Mutating a nanobody against a MORN repeat variant

The target was a MORN repeat variant from Methylomagnum ishizawai, possibly a single domain of the protein.

Target sequence: MRKKLANITMLLGLMLALPVRAEIWVCDYDGSWSTFGSNNKGKFTWNVFWKSKAGAGWEINGEYTDRYGRSLLDGNCNDHTCKLTQVYHSGELNGKQYFWKGNYTDETIGNAKTVNRFEGTWGATPSAGDGLWRAVATCVRK

Starting nanobody, numbered sequentially along the chain: QVQLQESGGGLVQAGGSLRLSCAASGSTSRIFGMGWYRQAPGKQREFVAISVGDLLKYAGSVKGRFTISRDNAKNTVYLQMNSLEPEDTAVYYCNVEVNFEEYWGQGTQVTVSA

Computed backbone of the complex, before any changes:
């Protein structure tokens, strides 16, 4: 999935400062989460824009839904590792905040499409140490 | 397909130690996490410990007495159980997150006598 703009204008010994156009991918994830030490677990959907950043990073922003309500699940990724913050804005957990860490892989399946898979941890603190999560999407470049 | 083989259970006196092992084989190229759960008779399965990336997490009841470790070259997770108490008596199950899926072992019995 992750691509940088081609270095079409790169010259040996000199690189003209061309604006890096944001590479944008749209991913619609289906996923699940579980909680260490309890039977509390759930499924979720997460509809995400990936936007490339200068350097090797990505900003991701998405709307997340599970049985507790709707939330924003947003963050940044570098080197296939992401740190995300979740904030519920509806439902019984409205106003609650959680932290997610994840690693992803992607596999190109042609026609500006990838399969993107996450696995990681989540928690009530930034250490994200309260449970596991996983998700998969087919992503399309815009 | 992933197969899990637990070993190291048995009978031990209170205050003693045991070391459990769980070796994963098959399609193990992407082991994300390895851990242990336990189930005493008539009770629900409960979390004991897990190793996921750099995260080590323990149930409160075993913290300070049990130590989880991994040998990534052997795709094996260990549970060193020290200062065992009769309340630790249970079937211990290996749990492995690999290839974006979860796998469970068949269990190994640990019995701690007073």
């Amino acid at each position: 999935m992750r691509k940088k703009l081609a270095n079409i204008t790169m010259l040996l010994g000199l690189m003209l400062a061309l604006p890096v156009r944001a590479e944008i991918w749209v991913c619609d994830y289906d996923g699940s989460w579980s909680t260490f030490g309890s039977n509390n677990k759930g499924k979720f959907t997460w509809n995400v824009f990936w936007k490339s950043k200068a350097g090797a990073g990505w900003e991701i922003n998405g709307e997340y839904t599970d049985r507790y309500g709707r939330s924003l699940l947003d963050g940044n990724c570098n080197d296939h590792t992401c740190k995300l913050t979740q904030v519920y804005h509806s439902g019984e957990l409205n106003g609650k905040q959680y932290f997610w860490k994840g690693n992803y892989t992607d596999e190109t399946i042609g026609n500006a499409k990838t399969v993107n898979r996450f696995e990681g941890t989540w928690g009530a603190t930034p250490s994200a140490g309260d449970g596991l999560w996983r998700a998969v999407a087919t992503c399309v470049r815009k | 397909q992933v197969q899990l083989q637990e070993s190291g259970g048995g009978l031990v006196q209170a205050g003693g130690s045991l070391r459990l092992s769980c070796a994963a084989s098959g399609s193990t190229s992407r082991i994300f996490g390895m851990g242990w759960y336990r189930q005493a008779p008539g009770k629900q399965r409960e979390f004991v410990a897990i190793s996921v990336g750099d995260l080590l997490k323990y149930a409160g009841s075993v913290k300070g007495r049990f130590t989880i470790s991994r040998d990534n070259a052997k795709n094996t997770v260990y549970l060193q159980m020290n200062s065992l108490e009769p309340e630790d008596t249970a079937v211990y199950y290996c749990n492995v997150e690999v290839n974006f899926e979860e796998y469970w072992g068949q269990g190994t019995q640990v019995t701690v006598s007073a």

All structures and outcomes here were computed, with each verdict resting on a score for a predicted interface and none on an experiment.

1. The first variant combined R30K in CDR1 with F100R in CDR3. The binder's Arg30 had only grazed target Thr105, while its Phe100 lay against target Thr105, Arg117, Phe118 and Glu119. The variant scored below the starting design, which remained the working design. It could not be placed reliably on the target. Trading an aromatic ring for a positive charge beside target Arg117 was a plausible cause, although R30K may have contributed.

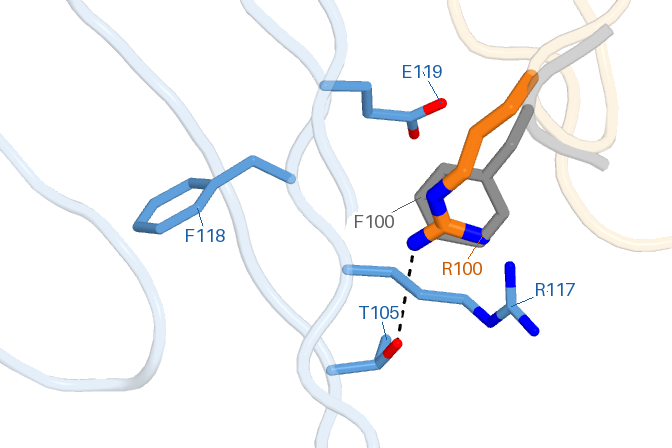
F100R beside target Thr105, Arg117, Phe118 and Glu119, with the old side chain gray, the new one orange and target residues blue. These views use one predicted model apiece and draw its polar contacts as dashes; the text counts only contacts that most of the models share.

2. G53T and K57V both changed CDR2. Gly53 had no lasting contact, whereas Lys57 touched target Phe36, hydrogen-bonded to the backbone of target Gly129 and formed a salt bridge with target Asp130. Predicted binding was improved, and both mutations entered the working design. Val57 kept only the Phe36 contact, Thr53 found no regular partner, and binder Leu55 left target Phe36 and Gly129. A compact hydrophobic group may suit the Phe36 ring, but the contacts alone did not explain the gain.

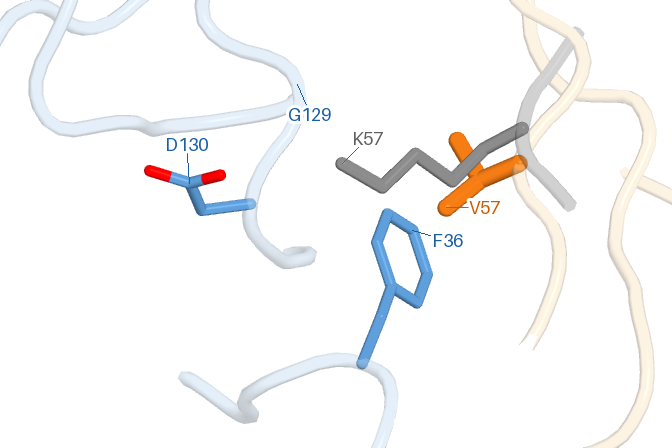
K57V with target Phe36, Gly129 and Asp130.

3. S29K and G33Y replaced two CDR1 residues that had no persistent contact with the target. This variant was superior by the score and became the working design. Lys29 stayed clear of the interface, but Tyr33 settled against target Leu132, which also gained binder Phe32 as a neighbor and lost binder Glu97. Covering a leucine with a ring where glycine had offered no side chain was the likeliest benefit, though it was not tested separately.

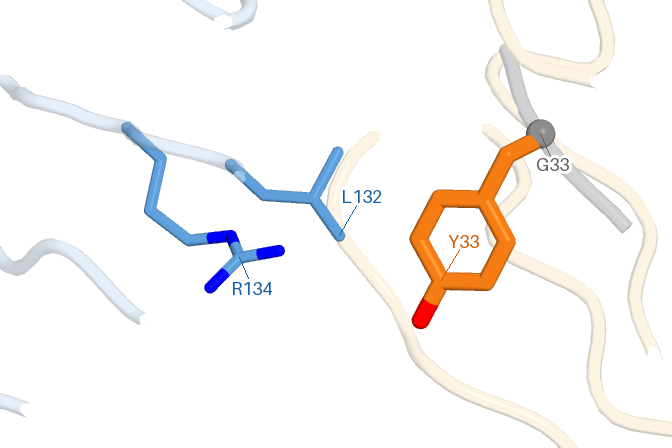
G33Y with target Leu132 and Arg134.

4. Next came F32W in CDR1 and L55F in CDR2. Phe32 had rested on target Glu119, Gly120 and Leu132, and Leu55 on target Thr121. The pair was predicted to weaken binding and was dropped. The nanobody shifted, with Trp32 meeting target Glu119 and Leu132 through Arg134, and Phe55 meeting target Lys101 through Asn103 and Gly120. Binder Thr53 and Asp54 gained hydrogen bonds to target Asn103, but binder Phe47 and Val52 lost target Gly37 and Thr121, respectively. The larger side chains perhaps did not fit the earlier arrangement.

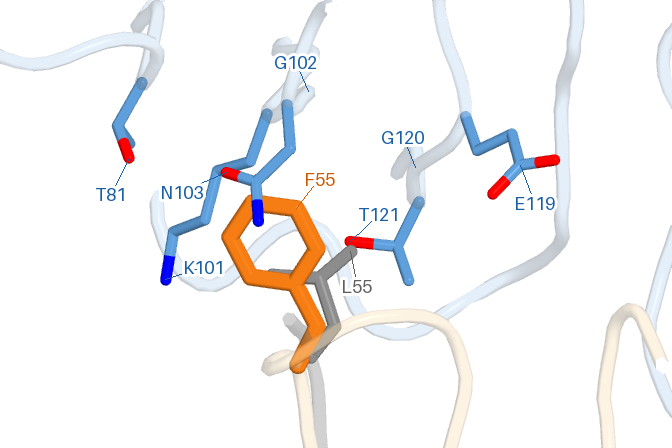
L55F, with the old binder laid onto the new pose, near target Lys101, Gly102, Asn103, Gly120 and Thr121.

5. V57N was paired with E97L in CDR3. Val57 had touched target Phe36, and Glu97 had formed a salt bridge with target Arg134 while sitting near the like charge of target Glu119. The variant scored far below the working design, and no dependable binding arrangement emerged. Both swaps looked chemically mismatched, putting a polar amide by an aromatic ring and a hydrocarbon between two charges, so either could have been responsible.

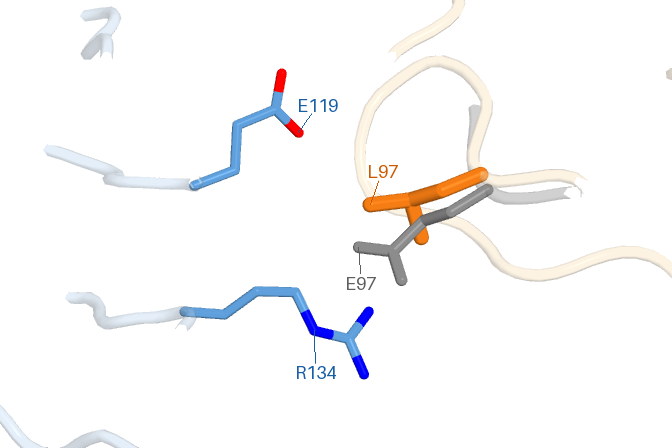
E97L with target Glu119 and Arg134.

6. Y33R accompanied V57N in the following variant, replacing the binder's contacts with target Leu132 and Phe36, respectively. Predicted binding was sharply reduced, so the working design stood. The nanobody's position became uncertain, probably because two hydrophobic target residues were now offered charged or polar partners.

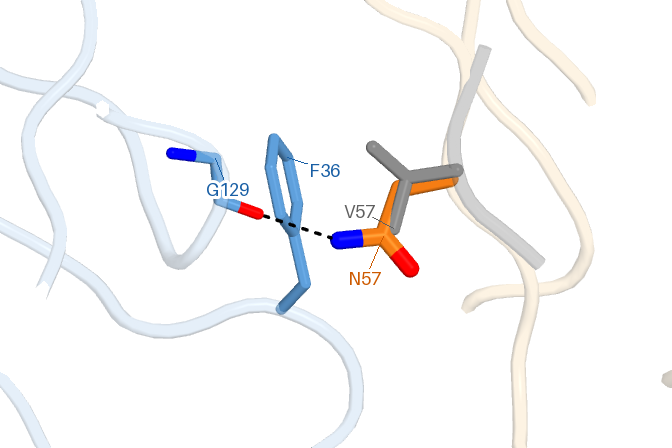
V57N with target Phe36 and Gly129.

7. F32W and F100W enlarged two binder rings. Phe32 had contacted target Glu119, Gly120 and Leu132, and Phe100 in the working design had contacted target Arg117 and Glu119. The result was far inferior by the score and was discarded. Trp32 kept the old partners and added target Trp133 and Arg134, while Trp100 held target Arg117 but exchanged Glu119 for Arg134, Ala135 and Val136. Touching more residues did not help, possibly because the bulk drew position 100 away from Glu119.

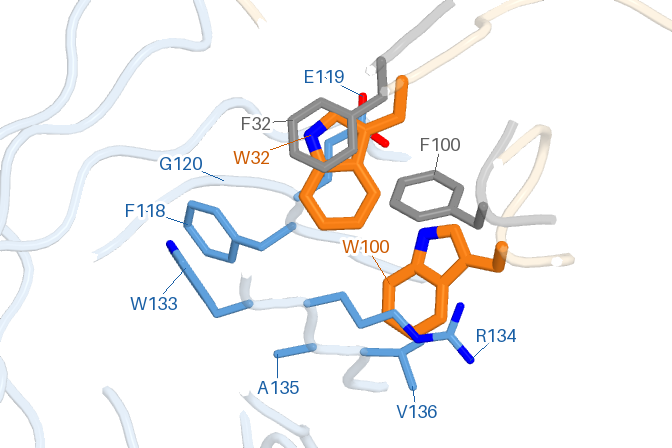
F100W and F32W with target Phe118 through Gly120 and Trp133 through Val136.

8. F32H and F100Y placed more polar rings at the same two binder positions, where the phenylalanines flanked target Glu119. Together they were predicted to be very harmful and were not kept. In a shifted pose, His32 touched and hydrogen-bonded to target Glu119, and Tyr100 lay against target Arg134. Binder Thr53 gained a hydrogen bond to target Asn103, but binder Val52 and Leu55 both left target Thr121. The new polar contacts apparently could not make up for the disturbed packing.

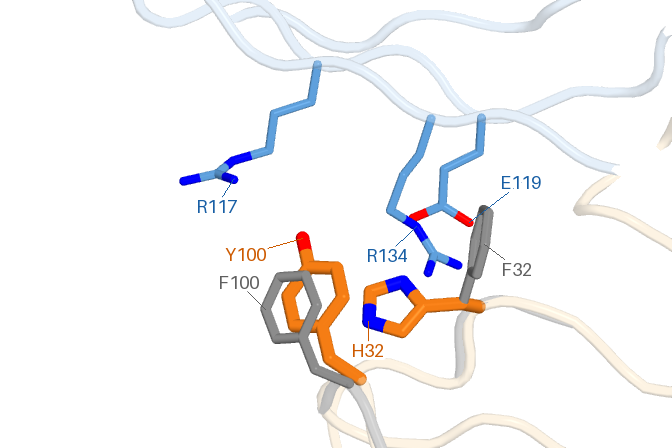
F32H and F100Y, with the old binder laid onto the new pose, near target Arg117, Glu119 and Arg134.

9. F32N removed the binder's ring from target Glu119, Gly120 and Leu132, while V57L lengthened its side chain at target Phe36. This variant scored far below the working design and yielded no trustworthy placement. Asparagine presumably covered too little of the surface that Phe32 had occupied, and whether Leu57 alone would have been tolerated stayed unknown.

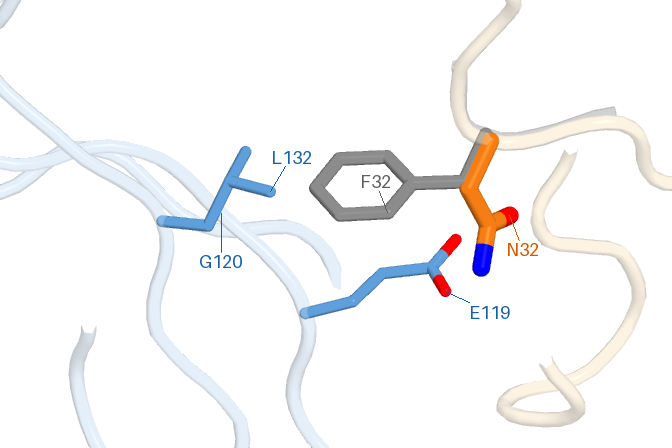
F32N, with the variant laid onto the earlier design's pose, near target Glu119, Gly120 and Leu132.

10. F32N was then combined with F100H, which altered the binder's ring against target Arg117 and Glu119. Predicted binding fell steeply, leaving the working design in place. The complex could not be modelled with confidence. As with F32H and F100Y, making both positions more polar may have removed needed hydrophobic surface.

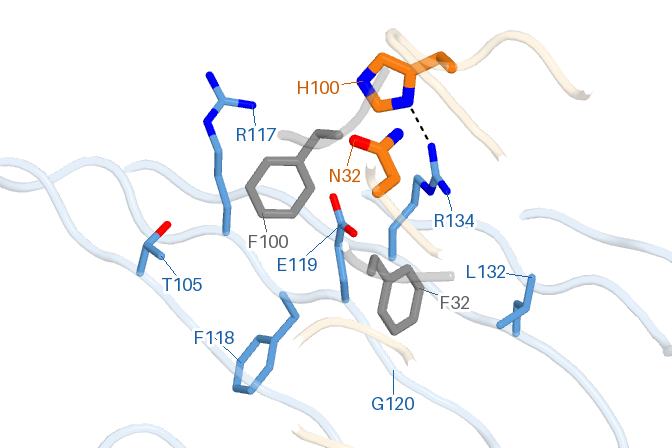
F32N and F100H with target Thr105, Arg117 through Gly120, Leu132 and Arg134.

11. V57K restored the original lysine beside target Phe36, and E97Y replaced the acid lying between target Glu119 and Arg134. The pair was predicted to weaken binding greatly and was set aside. Lys57 touched Phe36 and regained its backbone hydrogen bond to target Gly129, though not the salt bridge with target Asp130. Tyr97 leaned on Glu119 and Arg134 without the former ionic pairing. A bulky ring may have suited that charged spot poorly, but the lysine could also have been costly.

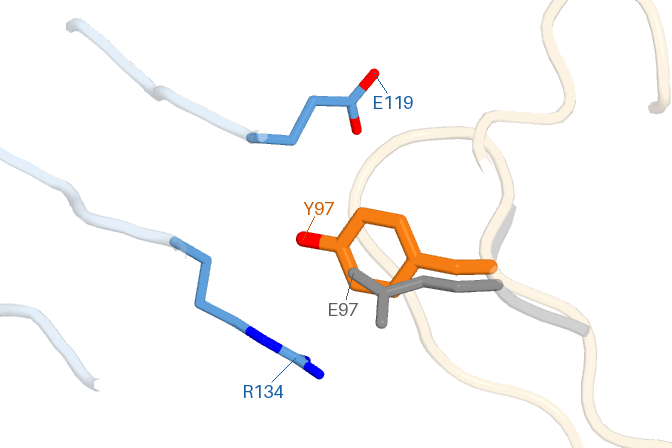
E97Y with target Glu119 and Arg134.

12. E97Q and N99D both lay in CDR3. Glu97 had been attracted to target Arg134 yet close to the negative target Glu119, and Asn99 had no regular partner. The variant scored above the working design and replaced it. Gln97 hydrogen-bonded to Glu119, while Asp99 made no lasting contact. The backbone of binder Phe100 gained a hydrogen bond to Arg134, and binder Phe32 lost target Leu132. Turning a repulsion into a hydrogen bond probably outweighed the lost salt bridge, although Asp99 may have helped indirectly.

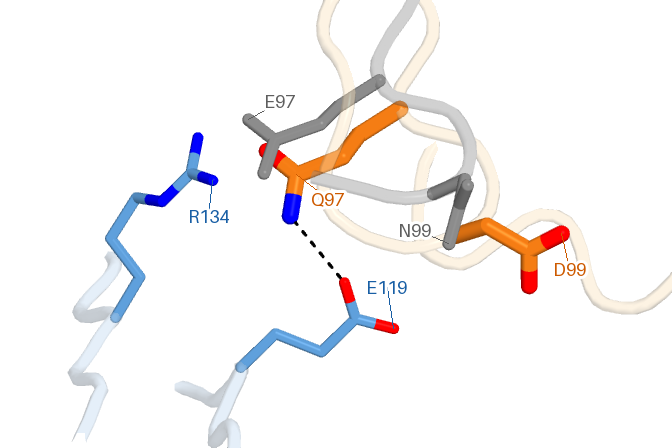
E97Q and N99D with target Glu119 and Arg134.

13. Q97D and F100K introduced charges into CDR3. Gln97 had hydrogen-bonded to target Glu119. Phe100 had lain across target Thr105, Arg117, Phe118 and Glu119, with backbone hydrogen bonds to target Glu119 and Arg134. Predicted binding was greatly reduced, and neither mutation was retained. Asp97 formed a salt bridge with Arg134 but sat near Glu119, and Lys100 sat near Arg117. Two like-charge pairings and the missing ring likely outweighed the added contacts of binder Phe32 and Val52 around target Leu132.

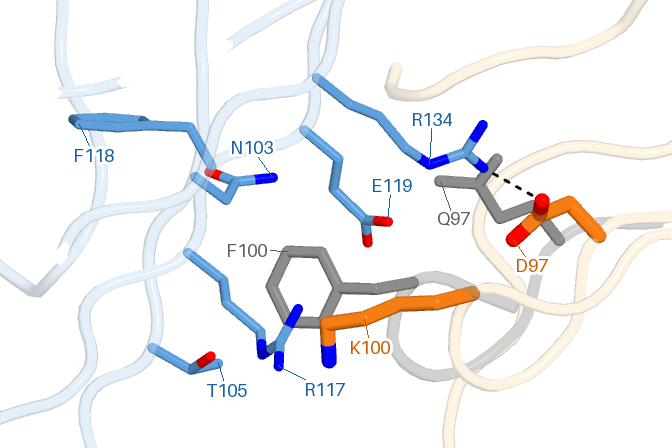
F100K and Q97D with target Asn103, Thr105, Arg117, Phe118, Glu119 and Arg134.

14. Y33A trimmed the binder's side chain at target Leu132, and V57K again replaced the valine at target Phe36. By the score, this variant was far inferior to the working design, which stayed. Ala33 had no consistent contact, and binder Leu55 left target Thr121. Lys57 touched Phe36 and hydrogen-bonded to the target Gly129 backbone, and binder Gln44 gained a hydrogen bond to target Asn39. The result fitted the idea that Tyr33 and Val57 supplied useful hydrophobic contact, without separating their shares.

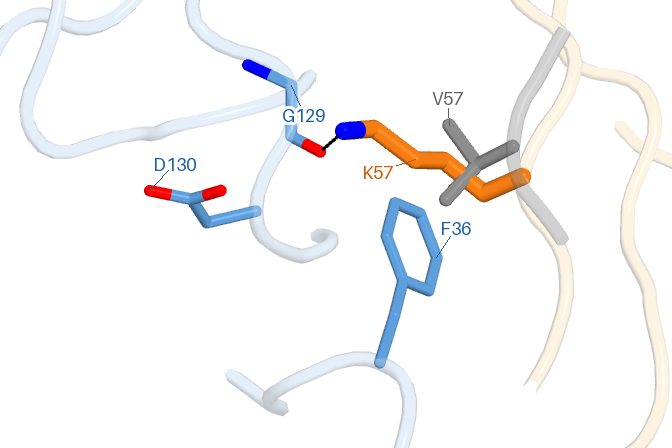
V57K with target Phe36, Gly129 and Asp130.

15. Y33W enlarged the binder's ring at target Leu132, while F100L put an aliphatic side chain in place of the ring on target Thr105 and Arg117 through Glu119. The combination was predicted to be severely harmful and was rejected. No reliable complex was obtained. Both replacements were hydrophobic, which suggested that shape also mattered at one or both positions.

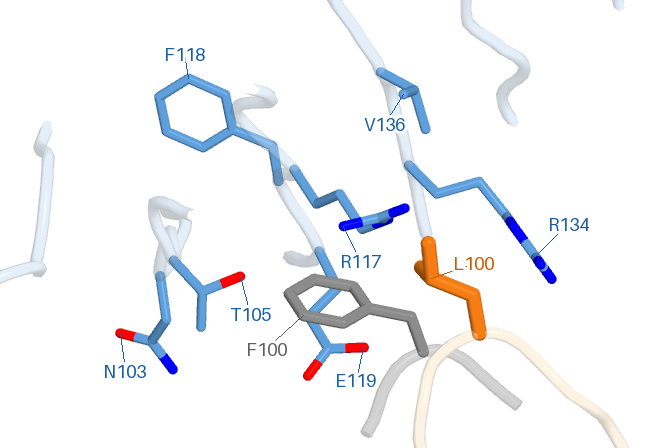
F100L with target Asn103, Thr105, Arg117 through Glu119, Arg134 and Val136.

16. D99Y changed a binder residue with no persistent contact, and F100R replaced its neighbor on target Thr105 and Arg117 through Glu119. The variant scored far below the working design and was not adopted. As in the first variant with Arg100, its placement was uncertain. A positive charge by target Arg117 was again a likely cause, though Tyr99 could not be cleared.

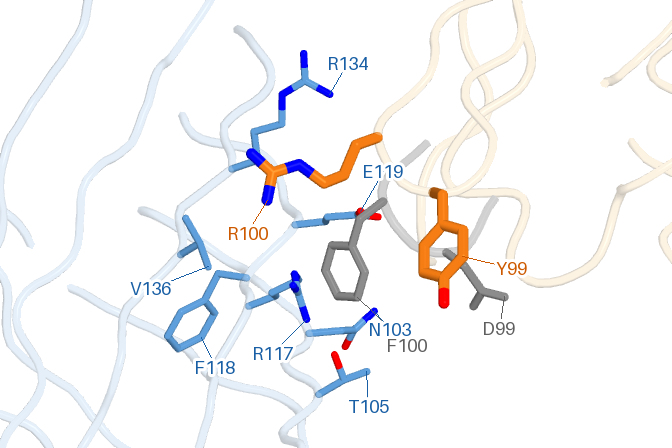
F100R and D99Y with target Asn103, Thr105, Arg117 through Glu119, Arg134 and Val136.

The best design overall was variant 12, carrying S29K, G33Y, G53T, K57V, E97Q and N99D. It scored far above the starting nanobody, and its interface was predicted with confidence.

Final sequence: QVQLQESGGGLVQAGGSLRLSCAASGSTKRIFYMGWYRQAPGKQREFVAISVTDLLVYAGSVKGRFTISRDNAKNTVYLQMNSLEPEDTAVYYCNVQVDFEEYWGQGTQVTVSA

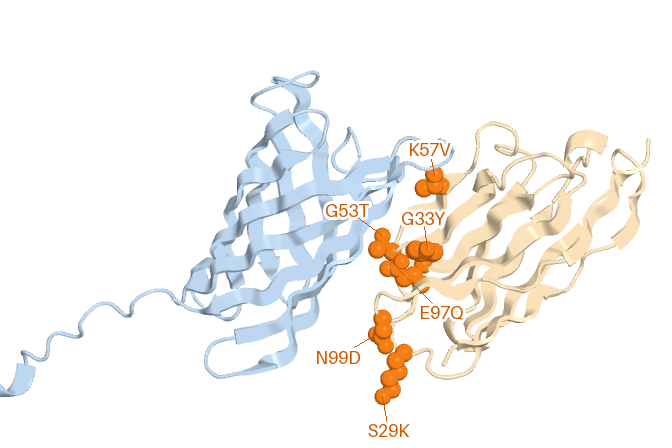
The whole final complex, with the target pale blue, the binder pale orange and side chains that differ from the start as orange spheres.

The predictions favored a binder that covered the target's strands with well-fitting aromatic rings. These were Phe100 on target Thr105 and Arg117 through Glu119, Phe32 on target Glu119 and Gly120, and Tyr33 on target Leu132. Every variant that replaced one of them scored lower, although each carried two mutations. Between target Glu119 and Arg134, a neutral hydrogen-bonding side chain, the binder's Gln97, was favored, with the Phe100 backbone bonding to both target residues.

The rest of the predicted interface called for hydrophobic side chains. Binder Phe47, Ile50 and the compact Val57 gathered around the target's Phe36 loop, and binder Val52 and Leu55 met target Thr121. Binder Lys29, Thr53 and Asp99 had no established role. The predictions argued against a positive charge near target Arg117, an acid near target Glu119, polar or charged partners for target Phe36 and Leu132, and larger rings at binder positions 32, 33, 55 and 100, even where these reached more of the target.